The target is bacterial aspartate 1-decarboxylase: MQRIICKSKLHGLHVTGKNLEYEGSITIDEDLLLASDILPNEMVQVINLNSGVRFETYIIKGERGSGVVYLNGGAARLGEVGDELIVMSSALMDTVDARNYTTRKIIVGPDNRVRE

The starting design is a minibinder of 63 residues: SLTEVERAIEKAKRRAEKKLGDDVTFQELDIYYDDKRNQWYVNAIAVNEDGNELKLRVYADDD

A model of the two together, with the target as the first chain:
């Protein structure tokens, strides 16, 4: 039996920009993606803590170390610059693997702190 | 190769196994970036099947 497990969570992200001209997606600093085991084009769930909105979209890789979090296309209508987000990734796991898996929780600072 | 976070998690697992035995799992796995060290680190709570717990802080480059 396979289960849908929360693979990773990014806590404390803040929206740094919006782009209505792009396809619906979320752009996230590559250092945060690597830390959270999220791939470009991976489907993620996004929770906007300021509005309570929840939506799904895919990942675009942002510049490493930039702290960028952009809402693109239709997603740009679901938040404002400065809003706090939680981003969650999922994995399909067999029950045996799922019992031993621990969600990787990445806790970032107010400016999406990354190394320089 | 492994990322900094993956190296830190692996080191935490190995240290917990040395202390608590082979049947260690993580109860919590919280990951932070340390600006002063310019490194990722893991705060973890490891537990064995007997319920013994070990609290760990592990940097990617720790020995």
């Amino acid at each position: 039996m396979q289960r849908i497990i929360c693979k990773s969570k990014l806590h404390g992200l803040h929206v740094t920009g919006k782009n209505l001209e792009y396809e619906g997606s979320i752009t996230i600093d590559e250092d945060l993606l690597l830390a959270s085991d999220i791939l470009p084009n991976e489907m993620v769930q996004v929770i906007n803590l300021n509005s309570g909105v929840r939506f799904e979209t895919y990942i675009i890789k942002g510049e490493r170390g930039s702290g960028v979090v952009y809402l693109n296309g239709g997603a740009a209508r679901l938040g404002e610059v400065g809003d706090e987000l939680i981003v969650m990734s999922s994995a399909l796991m067999d029950t045996v693997d799922a019992r031993n898996y621990t969600t990787r929780k990445i806790i970032v600072g107010p400016d999406n702190r990354v190394r320089e | 190769s492994l990322t900094e976070v993956e190296r830190a998690i692996e080191k935490a697992k190995r240290r917990a196994e040395k202390k608590l035995g082979d049947d260690v799992t993580f109860q919590e796995l919280d990951i932070y970036y340390d600006d002063k060290r310019n490194q990722w680190y893991v705060n973890a709570i490891a537990v064995n099947e007997d319920g013994n717990e070990l609290k760990l802080r592990v940097y990617a480059d720790d020995d």

The site centers on a target strand, Arg104 to Ile107, which pairs with the binder's first strand through backbone hydrogen bonds. Target Thr102 lies at one end of this pairing, and the loop from Arg113 to Glu116 at the other. Alongside, the binder's helix and its Trp40 reach a target helix at Ala35. All structures and outcomes described here are computed predictions, and none comes from an experiment.

## Mutant 1: position 9

Changing isoleucine 9 to glutamine is predicted to destabilize the complex. Ile9, on the binder's helix, rests against target Arg104, and the mutant cannot be placed reliably on the target. Arginine has a hydrocarbon stem beneath its charged tip, which probably suits isoleucine better than a polar amide.

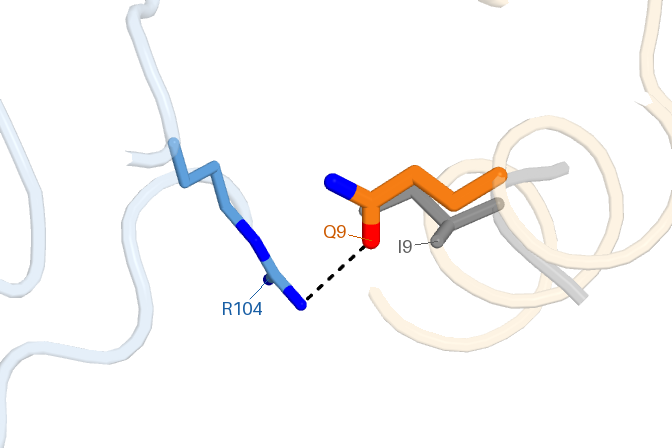
Isoleucine 9 to glutamine beside target Arg104, with the old side chain gray, the new one orange and the target blue. Only one of the repeated predictions is pictured each time, with dashes for its possible hydrogen bonds; the text goes by what most predictions agree on, which may be fewer bonds.

## Mutant 2: position 3

Mutating threonine 3 to glutamate leaves predicted stability about the same. This binder loop residue only grazes target Leu34, and glutamate finds no lasting partner, so little seems to be at stake. The starting design is retained.

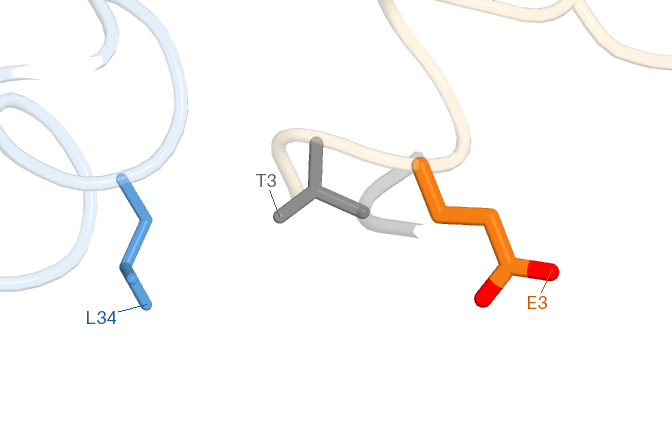
Threonine 3 to glutamate near target Leu34.

## Mutant 3: positions 35 and 41

Together, aspartate 35 to lysine and tyrosine 41 to arginine are predicted to stabilize the complex. In a binder loop, Asp35 forms a salt bridge with target Arg113, whereas Lys35 pairs with target Asp111 and Glu116. Binder Leu29 also gains contact with target Thr102. Position 41, on the second strand, has no persistent contact in either form, so the charge reversal is the likelier cause, though it is not isolated. Both mutations are carried forward.

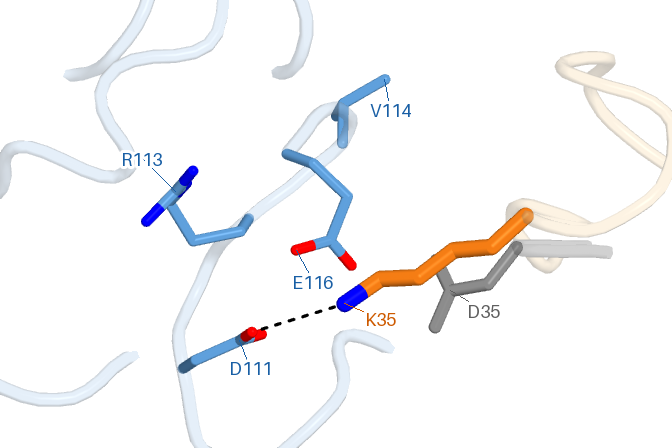
Aspartate 35 to lysine among target Asp111, Arg113, Val114 and Glu116.

## Mutant 4: positions 30 and 31

Combining aspartate 30 to glutamate with isoleucine 31 to valine is predicted to destabilize the complex relative to the best design so far. On the binder's pairing strand, Asp30 forms a salt bridge with target Lys105 and lies against Ile107, while Glu30 only brushes them. Val31 keeps isoleucine's backbone bonds and its contacts with target Arg104 and Ile106. Elsewhere, binder Glu6 loses its salt bridge to target Arg104. Either mutation could be responsible.

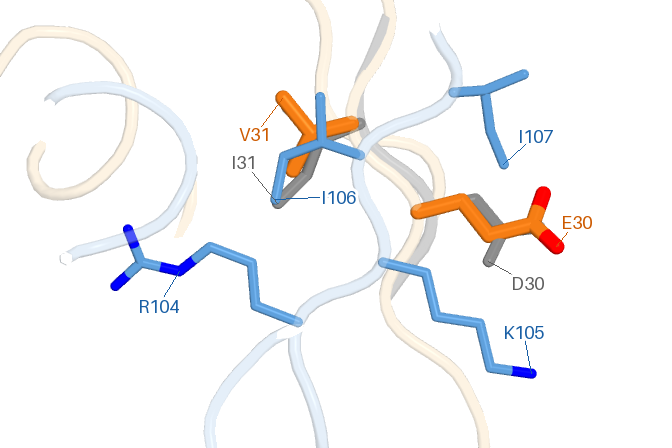
Aspartate 30 to glutamate and isoleucine 31 to valine along target Arg104 to Ile107.

## Mutant 5: positions 26 and 28

Phenylalanine 26 to leucine, with glutamate 28 to leucine, is predicted to destabilize the complex greatly. Early in the binder's first strand, Phe26 lies against target Thr102 and makes a backbone hydrogen bond to it, while Glu28 hardly reaches it. The mutant has no dependable bound arrangement. Losing the broad aromatic surface is a plausible cause, but position 28 may also contribute.

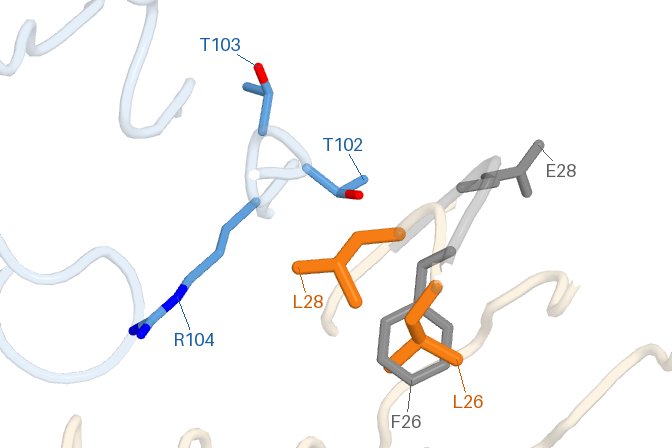
Phenylalanine 26 and glutamate 28 to leucine, laid onto the earlier design's pose beside target Thr102, Thr103 and Arg104.

## Mutant 6: positions 31 and 56

Predicted stability falls when isoleucine 31 to valine accompanies leucine 56 to aspartate. Val31 again keeps the contacts with the target strand, and position 56, on the binder's third strand, has no regular target partner before or after. Valine may fill the interface less well, or aspartate, a poor strand former, may unsettle the binder's fold.

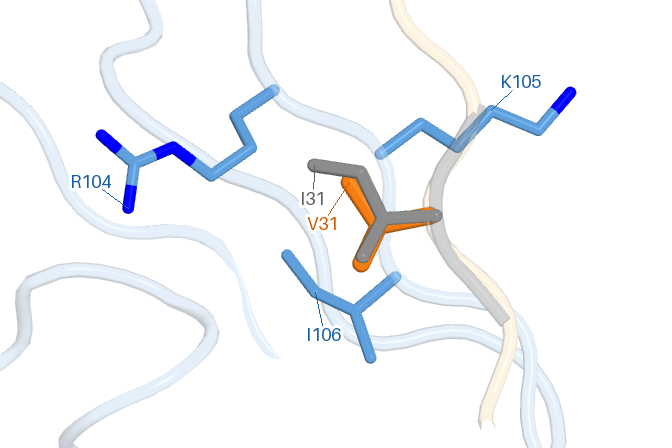
Isoleucine 31 to valine opposite target Arg104, Lys105 and Ile106.

## Mutant 7: position 30

On its own, aspartate 30 to leucine is predicted to destabilize the complex. Leucine touches target Lys105 but cannot reproduce aspartate's salt bridge to it, and the contact with target Ile107 disappears. An acidic group seems better suited to a place beside this lysine.

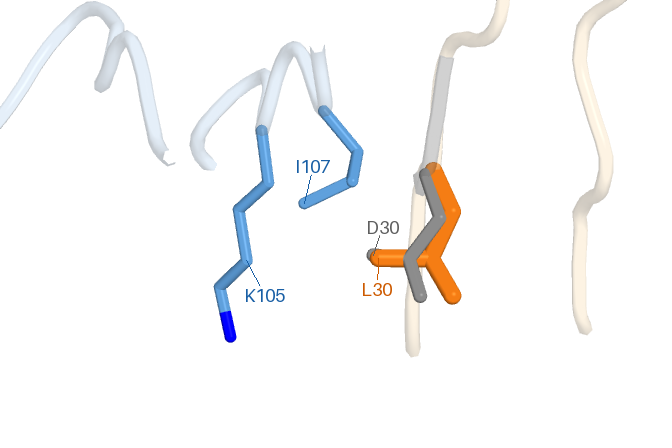
Aspartate 30 to leucine beside target Lys105 and Ile107.

## Mutant 8: positions 25 and 27

Threonine 25 to tyrosine and glutamine 27 to lysine are jointly predicted to be neutral. On the binder's first strand, Tyr25 settles against target Asn100, which threonine only skims, while position 27 stays in marginal contact with target Thr102. Extra contact at this edge apparently adds little, and neither mutation is kept.

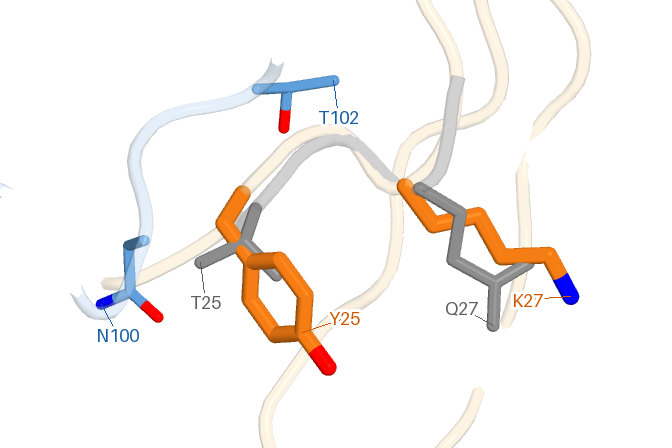
Threonine 25 to tyrosine and glutamine 27 to lysine near target Asn100 and Thr102.

## Mutant 9: position 29

A large destabilization is predicted for leucine 29 to aspartate. Binder Leu29 leans on target Thr102 and pairs its backbone with target Lys105; with aspartate, no convincing complex emerges. A short, charged side chain probably sacrifices nonpolar packing and makes the strand pairing less favorable.

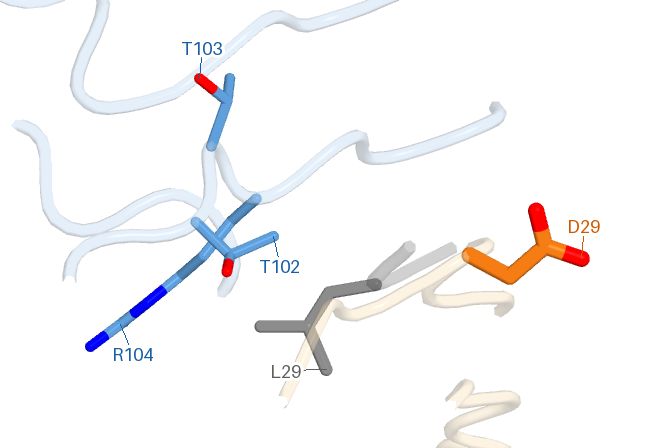
Leucine 29 to aspartate, superposed on the earlier design's pose beside target Thr102, Thr103 and Arg104.

## Mutant 10: positions 9 and 32

Isoleucine 9 to tyrosine, together with tyrosine 32 to serine, is predicted to destabilize the complex severely. The original residues contact target Arg104 and Ile107, respectively, and the mutant's placement is uncertain. A ring at position 9 may crowd the arginine, while serine may leave Ile107 uncovered. The two effects cannot be separated.

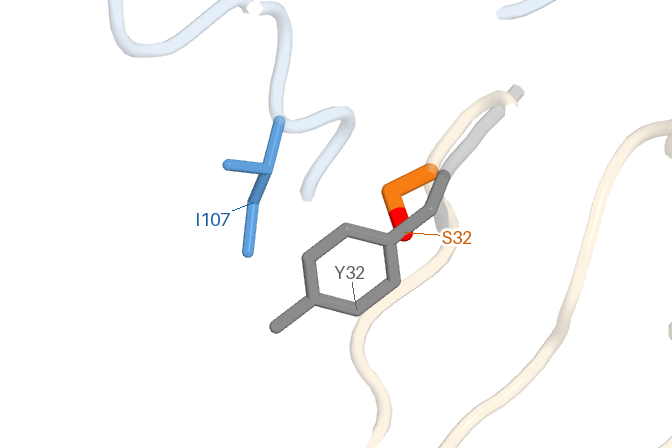
Tyrosine 32 to serine beside target Ile107.

## Mutant 11: positions 9 and 28

Pairing isoleucine 9 to arginine with glutamate 28 to aspartate is predicted to be strongly destabilizing. No reliable bound structure remains, so the new contacts are unknown. Arginine would bring a like charge toward target Arg104, where Ile9 offers a nonpolar surface. Shortening binder Glu28 may matter too, despite its faint contact with target Thr102.

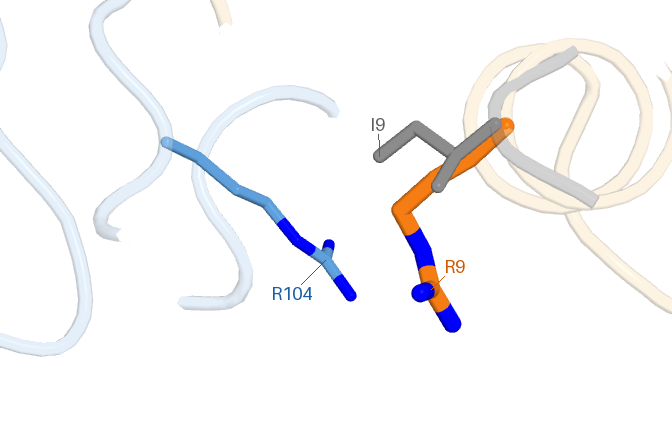
Isoleucine 9 to arginine, overlaid on the earlier design's pose beside target Arg104.

## Mutant 12: position 6

Shortening glutamate 6 to aspartate is predicted to stabilize the complex. On the binder's helix, Glu6 forms a salt bridge with target Arg104 but also approaches the negative charge of target Asp37. Asp6 keeps the bridge without that close approach, which probably relieves repulsion. Farther away, binder Tyr33 gains a hydrogen bond to the backbone of target Val114 and contact with Arg115. This becomes the best design so far.

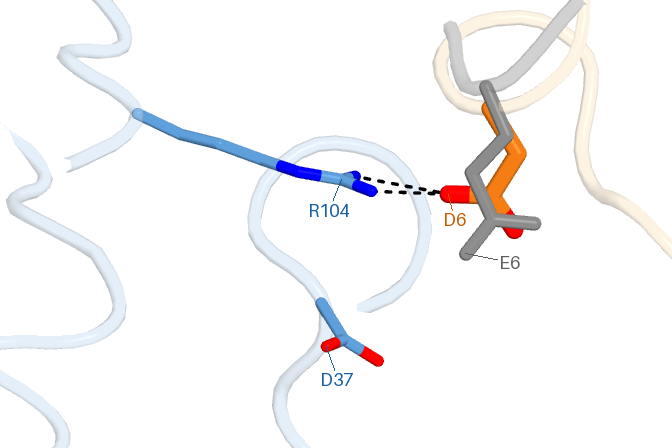
Glutamate 6 to aspartate near target Asp37 and Arg104.

## Mutant 13: position 30

Lengthening aspartate 30 to glutamate makes no appreciable difference to predicted stability. The side chain exchanges contact with target Ile107 for Lys105, and binder Tyr33 loses its newly gained interactions. Either acid appears acceptable in this background, and Asp30 stays.

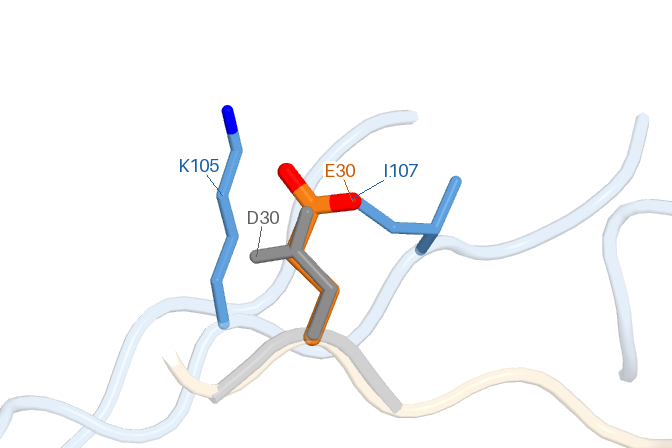
Aspartate 30 to glutamate beside target Lys105 and Ile107.

## Mutant 14: positions 32 and 34

Tyrosine 32 to phenylalanine, combined with aspartate 34 to serine, is predicted to stabilize the complex greatly. Phe32 retains the ring's contact with target Ile107 and adds Arg115. Ser34 hydrogen-bonds to target Glu116, whereas Asp34 has no steady partner. Between them, binder Tyr33 trades its hydrogen bond to target Val114 for backbone pairing with Arg115.

Removing a negative charge near Glu116 and a hydroxyl from the ring may let the binder's strand lie closer to the target loop. Neither mutation can be credited alone, and both are carried forward.

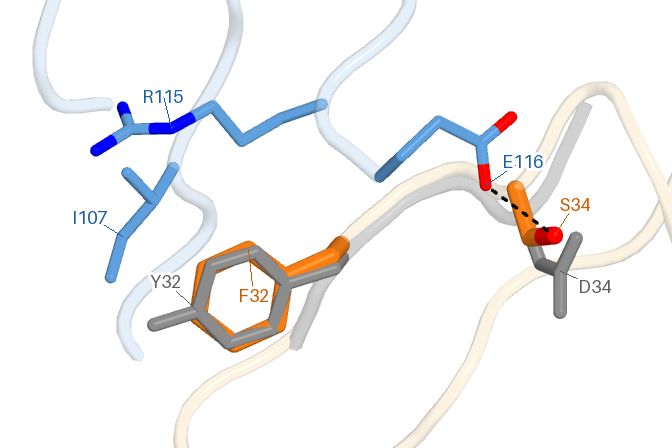
Tyrosine 32 to phenylalanine and aspartate 34 to serine with target Ile107, Arg115 and Glu116.

## Mutant 15: positions 33 and 41

With tyrosine 33 to lysine and arginine 41 to lysine, predicted stability drops sharply. Lys33 keeps the backbone bond to target Arg115 and gains a salt bridge to target Asp31, but loses the ring's contact with Arg113. Lys41 gives up light contacts with target Arg115 and Glu116, and binder Lys35 and Lys36 lose backbone hydrogen bonds to Glu116. The new charge pair apparently cannot compensate for a looser fit along this loop.

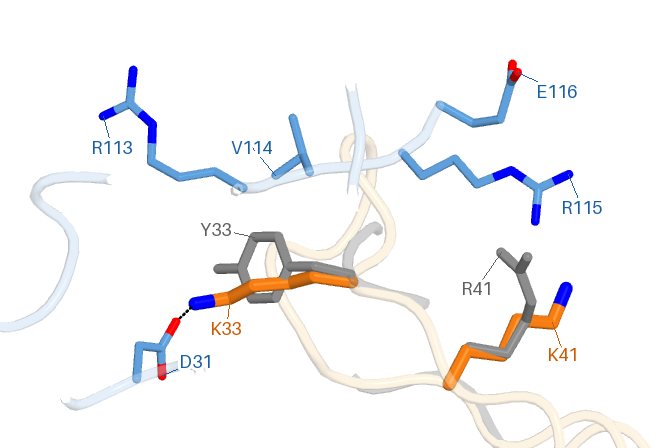
Tyrosine 33 and arginine 41 to lysine near target Asp31 and Arg113 to Glu116.

## Mutant 16: position 31

Made alone, isoleucine 31 to valine is predicted to destabilize the complex greatly. Valine keeps the same partners on the target strand, yet binder Phe32 and Tyr33 lose their links to target Arg115, and binder Ser34 its bond to Glu116. One missing methyl group may alter how the whole strand sits, a reading consistent with both earlier mutants containing Val31.

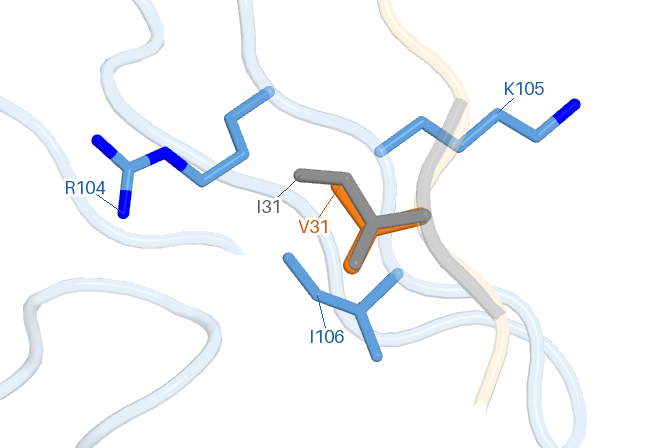
Isoleucine 31 to valine against target Arg104, Lys105 and Ile106.

## Mutant 17: positions 6 and 61

Returning aspartate 6 to glutamate while changing aspartate 61 to glycine is predicted to be strongly destabilizing. The salt bridge to target Arg104 survives, and position 61, in a binder loop, has no lasting target contact either way. Nevertheless, binder residues 32 to 34 lose their links to target Arg115 and Glu116. This fits the earlier preference for Asp6, although glycine may also affect the fold.

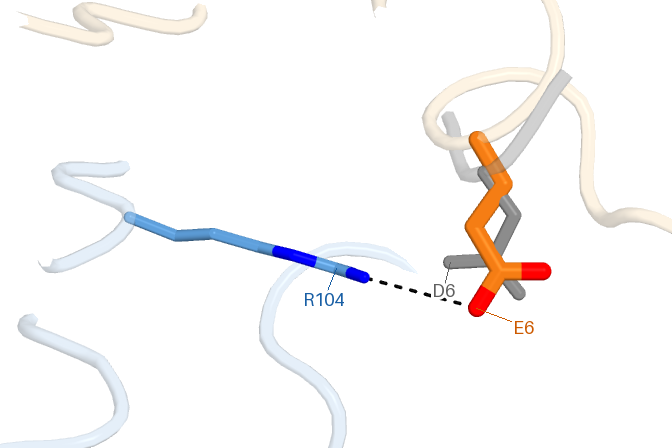
Aspartate 6 to glutamate beside target Arg104.

## Mutant 18: position 28

Glutamate 28 to tyrosine is predicted to destabilize the complex severely. Both side chains merely graze target Thr102, yet binder residues 32 to 34 again lose their links to target Arg115 and Glu116. The local contacts do not explain this result.

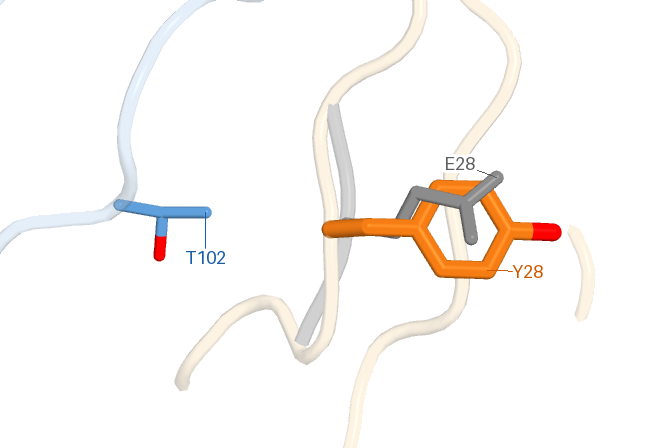
Glutamate 28 to tyrosine near target Thr102.

## The resulting design

The best design overall is mutant 14: SLTEVDRAIEKAKRRAEKKLGDDVTFQELDIFYSKKRNQWRVNAIAVNEDGNELKLRVYADDD

It carries Asp6, Phe32, Ser34, Lys35 and Arg41 in place of the starting residues. Its interface is modelled with confidence, and its complex is predicted to be far more stable than the starting one.

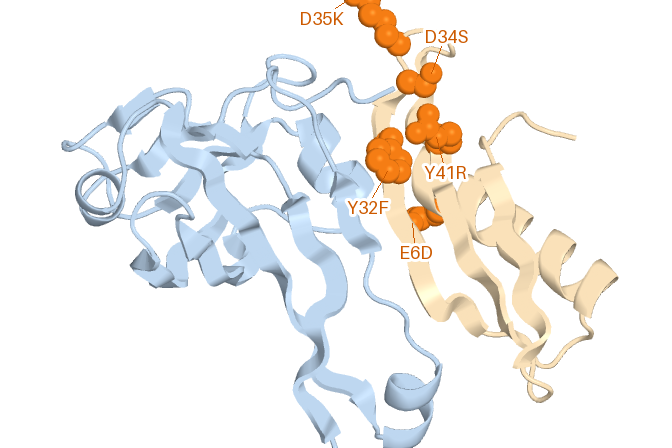
The whole final complex, with the target pale blue, the binder pale orange and side chains that differ from the start as orange spheres.

## What the target wants

The predictions favor a binder strand that pairs with target Lys105 and Ile107 and continues to Arg115. Nonpolar and aromatic side chains support it: binder Phe26 and Leu29 against target Thr102, Ile31 against target Arg104 and Ile106, Phe32 against target Ile107 and Arg115, and Tyr33 against target Arg113 and Val114. Binder Trp40, never varied, covers target Leu32, Ala35 and Ile106.

Around this core, the favored binder meets target Arg104 with nonpolar Ile9 and a short acid, Asp6, and keeps an acid at position 30 near target Lys105. Toward target Glu116, it has a small hydrogen-bonding residue at 34 and a lysine at 35, each supported only as part of a pair of mutations.

The predictions argue against polar replacement of binder Ile9, aspartate at 29, leucine at 30, valine at 31 and tyrosine at 28. Less directly, they disfavor removing the rings at 26, 32 and 33. Above all, they favor preserving the fit along the target's Arg115 and Glu116, which can be lost even when a mutated residue keeps all its own contacts.